Interviewer: The target is a CdiI immunity protein domain-containing protein from the Telluria group.

Target sequence: MKNCVQFMSWLKYLDVEYIDGTKWESLTKLDINDPKHWSQIIDLAMREDVASLNAISKQAMKAVLDDLEDFSEREVKDLMDRICMPFETPMHDYAAFFRIVRQEFFGSN

Starting binder sequence: MEKLIKKLDEKVKDEVLRLIKEKGVEYVWNIIDNGDFGDFEKAHKEVAKELGYNLTEEEKQFAIRRVLKYYIYNQ

Backbone model:
Amino acid sequence: MKNCVQFMSWLKYLDVEYIDGTKWESLTKLDINDPKHWSQIIDLAMREDVASLNAISKQAMKAVLDDLEDFSEREVKDLMDRICMPFETPMHDYAAFFRIVRQEFFGSN
Amino acid sequence: MEKLIKKLDEKVKDEVLRLIKEKGVEYVWNIIDNGDFGDFEKAHKEVAKELGYNLTEEEKQFAIRRVLKYYIYNQ
């Protein structure tokens, strides 16, 4: 079963109920729907934490992104309704953003 | 106050974990969404007694929500 709850392992880095307030203050200035901001968002929200994961955890995190487009879009959107993101507007195209995340941390052809 | 938040979260933690194991994460989300905190009545009473004041519905809800998200995010 493709259980999109596993996607929470990535979404937590964008959740104000999880992240540090200093990250929140920096992230709120960026537009999650502007691809020109995505590298900064990834650097601020995720890079240090993801880099510190052990190899097993990184492999599990990669597997979630490998399956990203197989998750039900409706279920992912329902899951995202439980996430309180710091951005002014809701994330419109999670697949596009997290495809870049996958590329940033694990490479892609 | 931070001490009250820590006490409340500690008291609800075991029940949140039990409910996840027995009924699943979605069941606990439904408790949060519906405000039906009956399963937590004992924990809430113990905290209220220790602190000398009654918990609001908002305090009850947020404690369960914090503990649930902590569990999910640290899996």
């Amino acid at each position: 079963m493709k259980n999109c709850v596993q996607f929470m392992s990535w979404l937590k880095y964008l959740d104000v109920e999880y992240i540090d307030g200093t990250k929140w203050e920096s992230l709120t200035k960026l537009d999650i729907n502007d691809p020109k901001h995505w590298s900064q968002i990834i650097d601020l929200a995720m890079r240090e934490d993801v880099a510190s994961l052990n190899a097993i955890s990184k492999q599990a995190m990669k597997a979630v992104l490998d399956d990203l487009e197989d998750f039900s879009e409706r279920e992912v959107k329902d899951l995202m309704d439980r996430i309180c993101m710091p951005f002014e507007t809701p994330m419109h195209d999670y697949a596009a953003f997290f495809r870049i995340v996958r590329q940033e941390f694990f490479g892609s052809n | 106050m931070e001490k009250l938040i820590k006490k409340l979260d500690e008291k609800v933690k075991d029940e949140v974990l039990r409910l996840i194991k027995e009924k699943g994460v979605e069941y606990v989300w439904n408790i949060i969404d519906n405000g039906d905190f009956g399963d937590f009545e004992k924990a809430h009473k113990e905290v209220a007694k220790e602190l000398g004041y009654n918990l609001t519905e908002e305090e009850k809800q947020f404690a369960i929500r914090r503990v649930l998200k902590y569990y999910i995010y640290n899996q």

Designer: None of these binders has been made or tested, so every structure and outcome here is computed rather than measured.

Interviewer: Were the binder to carry Tyr73 to Leu, how would it fare against the target?

Designer: Likely worse than the starting design. The substitution replaces an aromatic ring and its hydroxyl with a branched aliphatic side chain in helix 4. Neither version has a reliable predicted placement on the target, so no contact explains the drop.

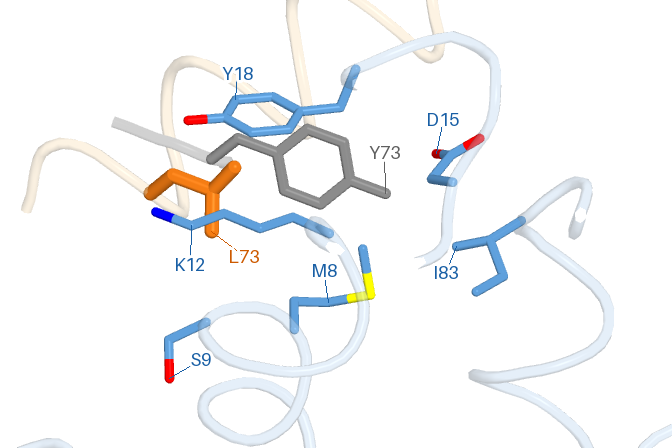
Binder Tyr73 to Leu, with the old side chain gray, the new one orange, and target residues including Met8, Lys12, Asp15 and Tyr18 blue. These views use one predicted model apiece and draw its polar contacts as dashes; a bond that most other predictions lack is treated as absent in the text.

Interviewer: Which direction does binding move with Tyr73 to His?

Designer: Downward, in the prediction. Histidine keeps a ring, though a smaller and more polar one, and how the binder sits remains uncertain.

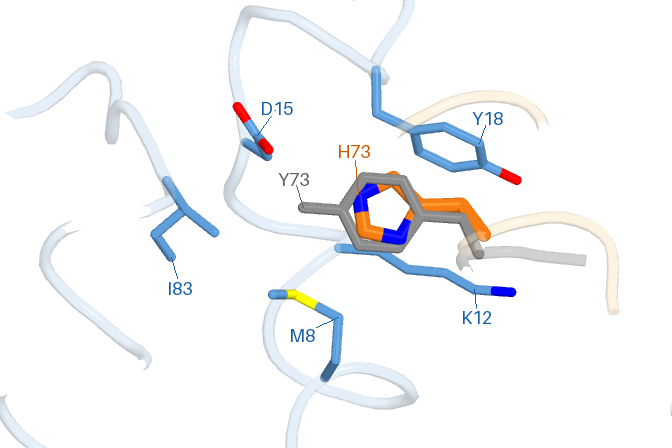
Binder Tyr73 to His, with target Met8, Lys12, Asp15 and Tyr18.

Interviewer: Any binding benefit from Glu26 to Ala together with Lys69 to Arg?

Designer: None; the pair is a predicted liability. It removes a negative charge from helix 2 and keeps a positive one in helix 4. There are no dependable contacts to compare, and neither substitution can be blamed alone.

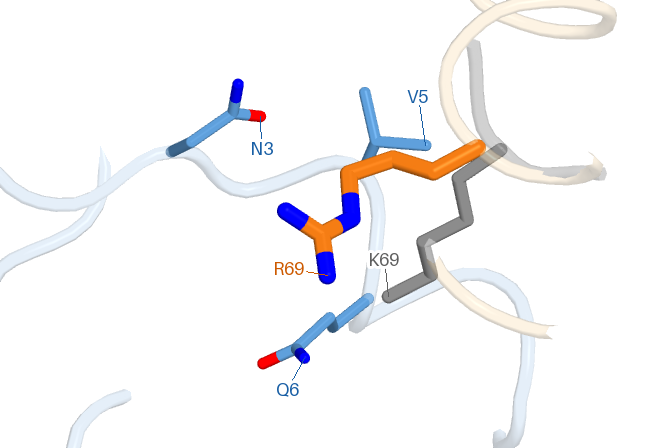
Binder Lys69 to Arg, with the old binder laid onto the new pose, near target Asn3, Val5 and Gln6.

Interviewer: Does the Tyr73 to Gln variant gain or lose affinity?

Designer: It loses predicted affinity. Glutamine can form hydrogen bonds but has no ring. With the placement still unresolved, I can't say whether that is the cause.

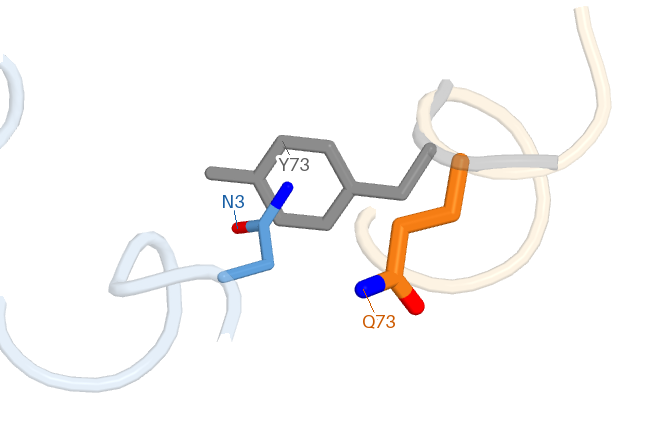
Binder Tyr73 to Gln, with the old binder laid onto the new pose, near target Asn3.

Interviewer: Could you tell me whether Trp29 to Gln with Lys69 to Trp improves affinity?

Designer: No, computed affinity drops. Helix 2 gives up a large aromatic side chain, while helix 4 gains one in place of a charge. The model again finds no convincing fit, and the effects can't be separated.

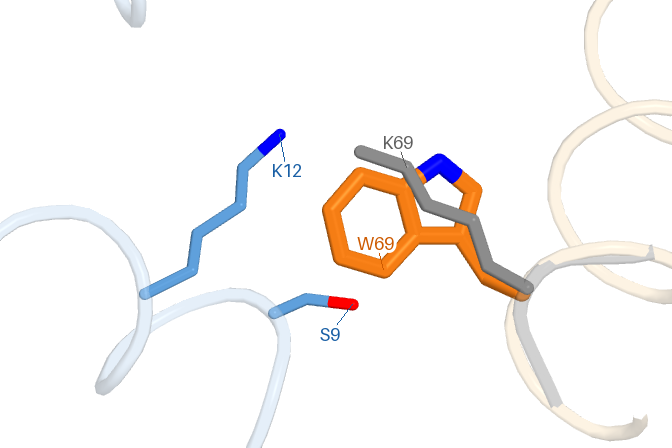
Binder Lys69 to Trp, with the old binder laid onto the new pose, near target Ser9 and Lys12.

Interviewer: With Arg65 to Ser and Lys69 to Arg, would the binder hold on more firmly?

Designer: No, less firmly, by prediction. Together they leave helix 4 less positive, but there is no trustworthy interface to read a reason from. The starting design remains the best so far.

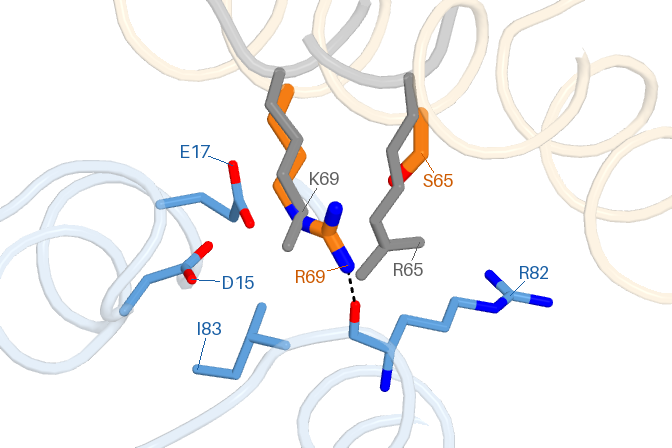
Binder Arg65 to Ser and Lys69 to Arg, with target Asp15, Glu17, Arg82 and Ile83.

Interviewer: How would the binder fare with Trp29 to Phe on its own?

Designer: Likely better, and this becomes the best design so far. The binder now takes a definite position, with Phe29 in helix 2 resting against the target's Met8 and Arg82. An aromatic ring suits both methionine's greasy side chain and arginine's long stem and flat, charged tip. Why the smaller ring helps is unclear, since the earlier design offers no reliable contacts for comparison.

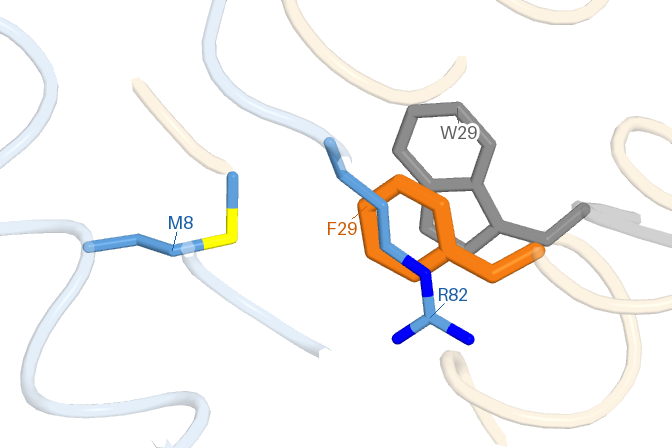
Binder Trp29 to Phe, with target Met8 and Arg82.

Interviewer: Building on that design, which way does binding move with Arg65 to Lys?

Designer: The prediction moves downward, so arginine stays. In helix 4, Arg65 lies against the target's Glu17, forms a salt bridge with it, and hydrogen bonds to the backbone of the target's Arg82. Lysine only grazes Arg82, and the salt bridge between binder Glu26 and that residue also disappears. Charge alone seems insufficient: arginine's longer reach and forked tip probably let it serve both partners.

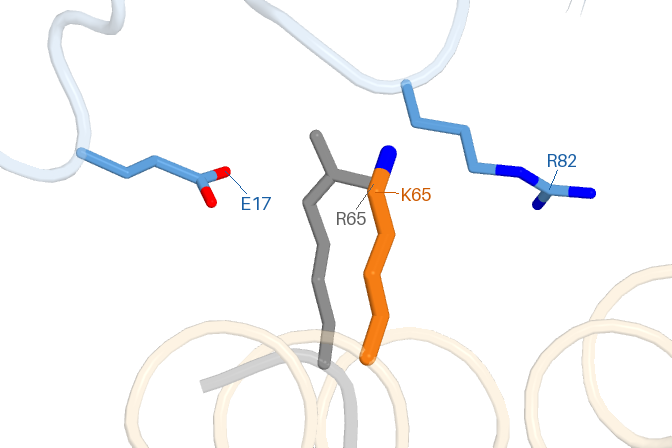
Binder Arg65 to Lys, with target Glu17 and Arg82.

Interviewer: Is there any benefit from Tyr73 to His now that Phe29 is present?

Designer: None; it is a large predicted liability. Tyr73 nestles among the target's Met8, Lys12, Asp15 and Tyr18. It hydrogen bonds to Asp15, and its backbone does so to Lys12. With histidine, the binder no longer docks convincingly. I infer that the shorter ring cannot both cover that surface and reach Asp15.

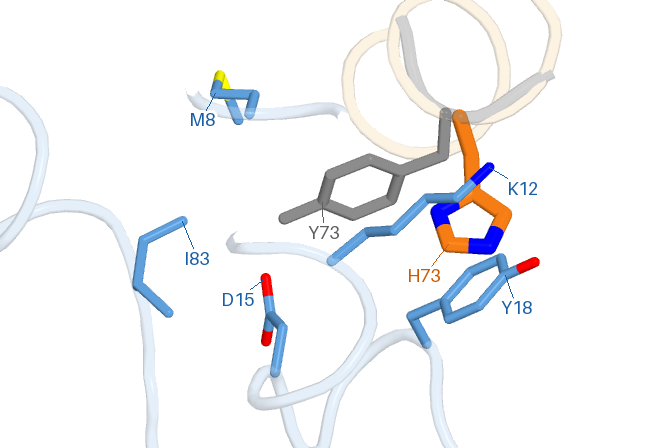
Binder Tyr73 to His, laid onto the earlier design's pose, with target Met8, Lys12, Asp15 and Tyr18.

Interviewer: Does Glu26 to Pro gain or lose affinity against the best design so far?

Designer: It is expected to lose affinity. Glu26 forms a salt bridge with the target's Arg82, whereas the proline variant has no dependable placement. Proline removes the charge and also constrains the backbone of helix 2, so either effect could be responsible.

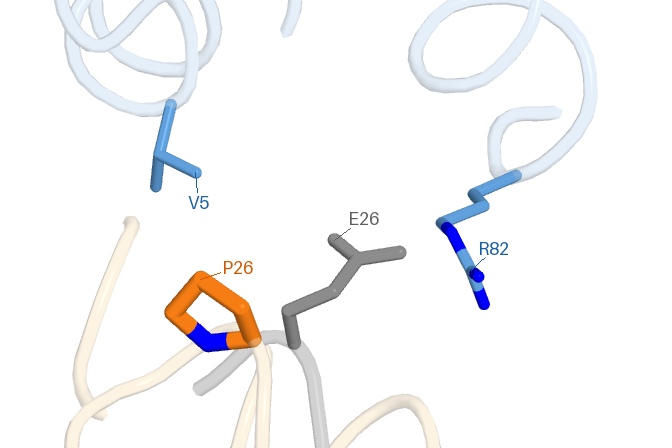
Binder Glu26 to Pro, with target Val5 and Arg82.

Interviewer: Do Ile5 to Val and Lys60 to Leu together improve affinity?

Designer: Yes, predicted affinity improves greatly, and both are carried forward. Neither position, in helix 1 and helix 4 respectively, touches the target consistently before or after. The contacts change elsewhere. Binder Asp33 now meets the target's Arg82, and binder Phe62 leans on the target's Glu17 and Trp24. Meanwhile, binder Arg65 loses its hydrogen bond to the Arg82 backbone, and binder Ile72 leaves the target's Met8. The helices may settle a little differently, but neither substitution can take the credit alone.

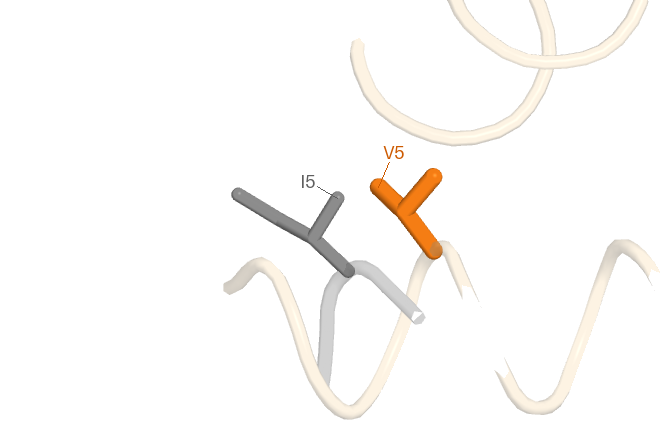
Binder Ile5 to Val, with the old binder laid onto the new pose and no target residue close enough to be drawn.

Interviewer: Would Phe29 to Trp, restoring the original residue, give a firmer hold?

Designer: Yes, the modelled hold is firmer, and Trp29 is kept. Both rings sit against the target's Met8 and Arg82, so the contacts don't explain the gain. Nor is bigger simply better, because phenylalanine wins in the starting sequence. The preference apparently depends on the rest of the binder, which now carries Val5 and Leu60.

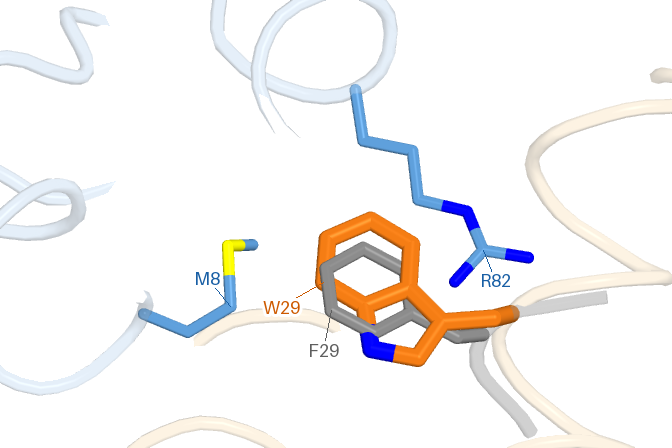
Binder Phe29 to Trp, with target Met8 and Arg82.

Interviewer: Were the binder to carry Tyr73 to Trp, how would it compare?

Designer: Likely worse than the best design so far. Tryptophan still touches the target's Lys12, Asp15 and Tyr18, and adds Ile83. However, it gives up Met8 and the hydrogen bonds to Lys12 and Asp15. A large ring appears enough to keep the binder seated, while tyrosine's shape and hydroxyl probably fit the site more exactly.

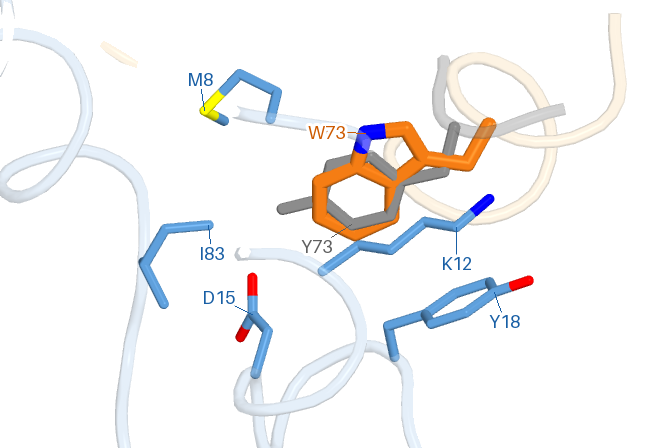
Binder Tyr73 to Trp, with target Met8, Lys12, Asp15, Tyr18 and Ile83.

Interviewer: Where does binding go with Tyr73 to Asn?

Designer: Sharply downward, in the prediction. Tyrosine's contacts with the target's Met8, Lys12, Asp15 and Tyr18 give way to an uncertain placement of the whole binder. Asparagine can hydrogen bond, but is presumably too small to span this patch, much as with histidine.

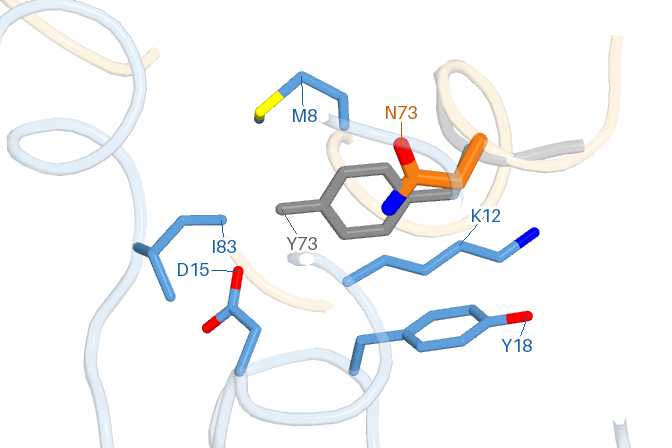
Binder Tyr73 to Asn, laid onto the earlier design's pose, with target Met8, Lys12, Asp15 and Tyr18.

Interviewer: Any binding benefit from Lys69 to Asp?

Designer: None; the predicted cost is large. Lys69 lies along the target's Asp15 and Glu17, forms salt bridges with both, and hydrogen bonds to the backbone of the target's Arg82. With aspartate, no reliable complex emerges. A short, negative side chain cannot replace those bonds and would probably be repelled by this acidic loop.

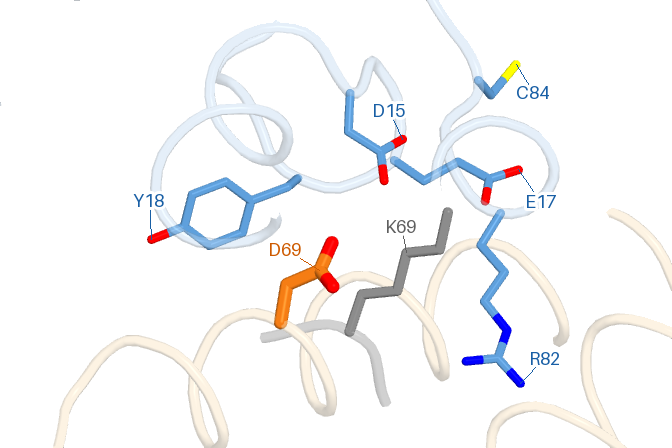
Binder Lys69 to Asp, laid onto the earlier design's pose, with target Asp15, Glu17 and Arg82.

Interviewer: Does the Lys69 to Gln variant gain or lose affinity?

Designer: It loses a great deal of predicted affinity, and its position on the target also becomes uncertain. Glutamine is neutral, so repulsion cannot be the whole story at this site. What both replacements lack is lysine's long, positively charged reach toward the target's Asp15 and Glu17, which suggests that attraction is important.

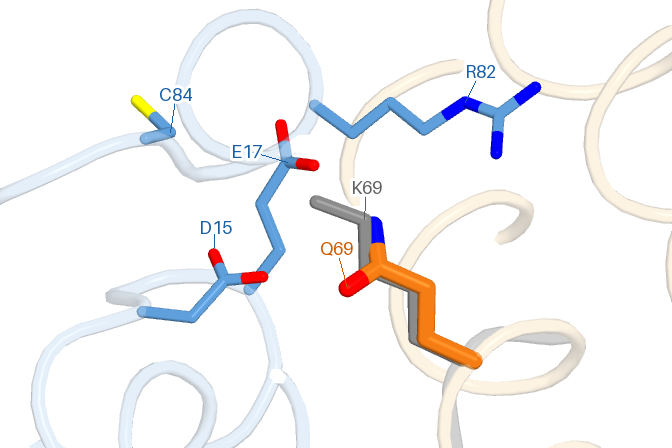
Binder Lys69 to Gln, laid onto the earlier design's pose, with target Asp15, Glu17 and Arg82.

Interviewer: Could you tell me whether His44 to Ser improves affinity?

Designer: Yes, computed affinity improves, and serine is kept. This position in helix 3 makes no lasting contact with the target as either residue, so the interface offers no explanation. An effect on the binder's own fold is possible, but that is a guess.

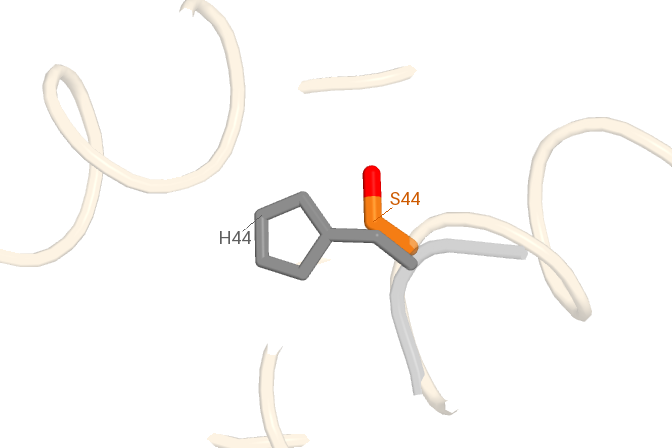
Binder His44 to Ser, with no target residue close enough to be drawn.

Interviewer: Which design comes out best overall?

Designer: The one carrying Ile5 to Val, His44 to Ser and Lys60 to Leu, with Trp29 restored. It is predicted to bind far better than the start, with a well-defined interface, although none of its changed residues steadily touches the target.

Final binder sequence: MEKLVKKLDEKVKDEVLRLIKEKGVEYVWNIIDNGDFGDFEKASKEVAKELGYNLTEEELQFAIRRVLKYYIYNQ

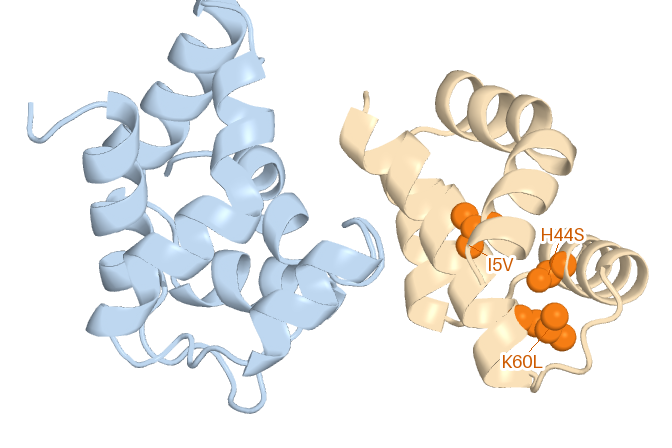
The final complex, with the target pale blue, the binder pale orange, and side chains that differ from the start as orange spheres.

Interviewer: What does this target want from a binder?

Designer: The predictions favor a positively charged helix 4 facing the target's acidic loop. Binder Lys69 pairs with Asp15 and Glu17, and binder Arg65 with Glu17. Binder Arg66 hydrogen bonds to the target's backbone at Val16, Tyr18 and Ile19, though no step tests it.

They also favor aromatic side chains around those charges. Binder position 73 does best with tyrosine, which covers the target's Met8, Lys12 and Tyr18 while bonding to Asp15. Binder Phe62 rests on the target's Glu17 and Trp24. Position 29 suits a ring against the target's Met8 and Arg82, with tryptophan or phenylalanine preferred according to context. Beside it, binder Glu26 and Asp33 supply negative charges for salt bridges to Arg82.

The predictions argue against replacing binder Tyr73, especially with a small polar residue, and against aspartate or glutamine at 69, lysine at 65 and proline at 26. Binder Glu2 remains close to the target's Asp20, a pairing of like charges whose cost is untested. Away from the interface, they favor keeping Ser44, and Val5 together with Leu60.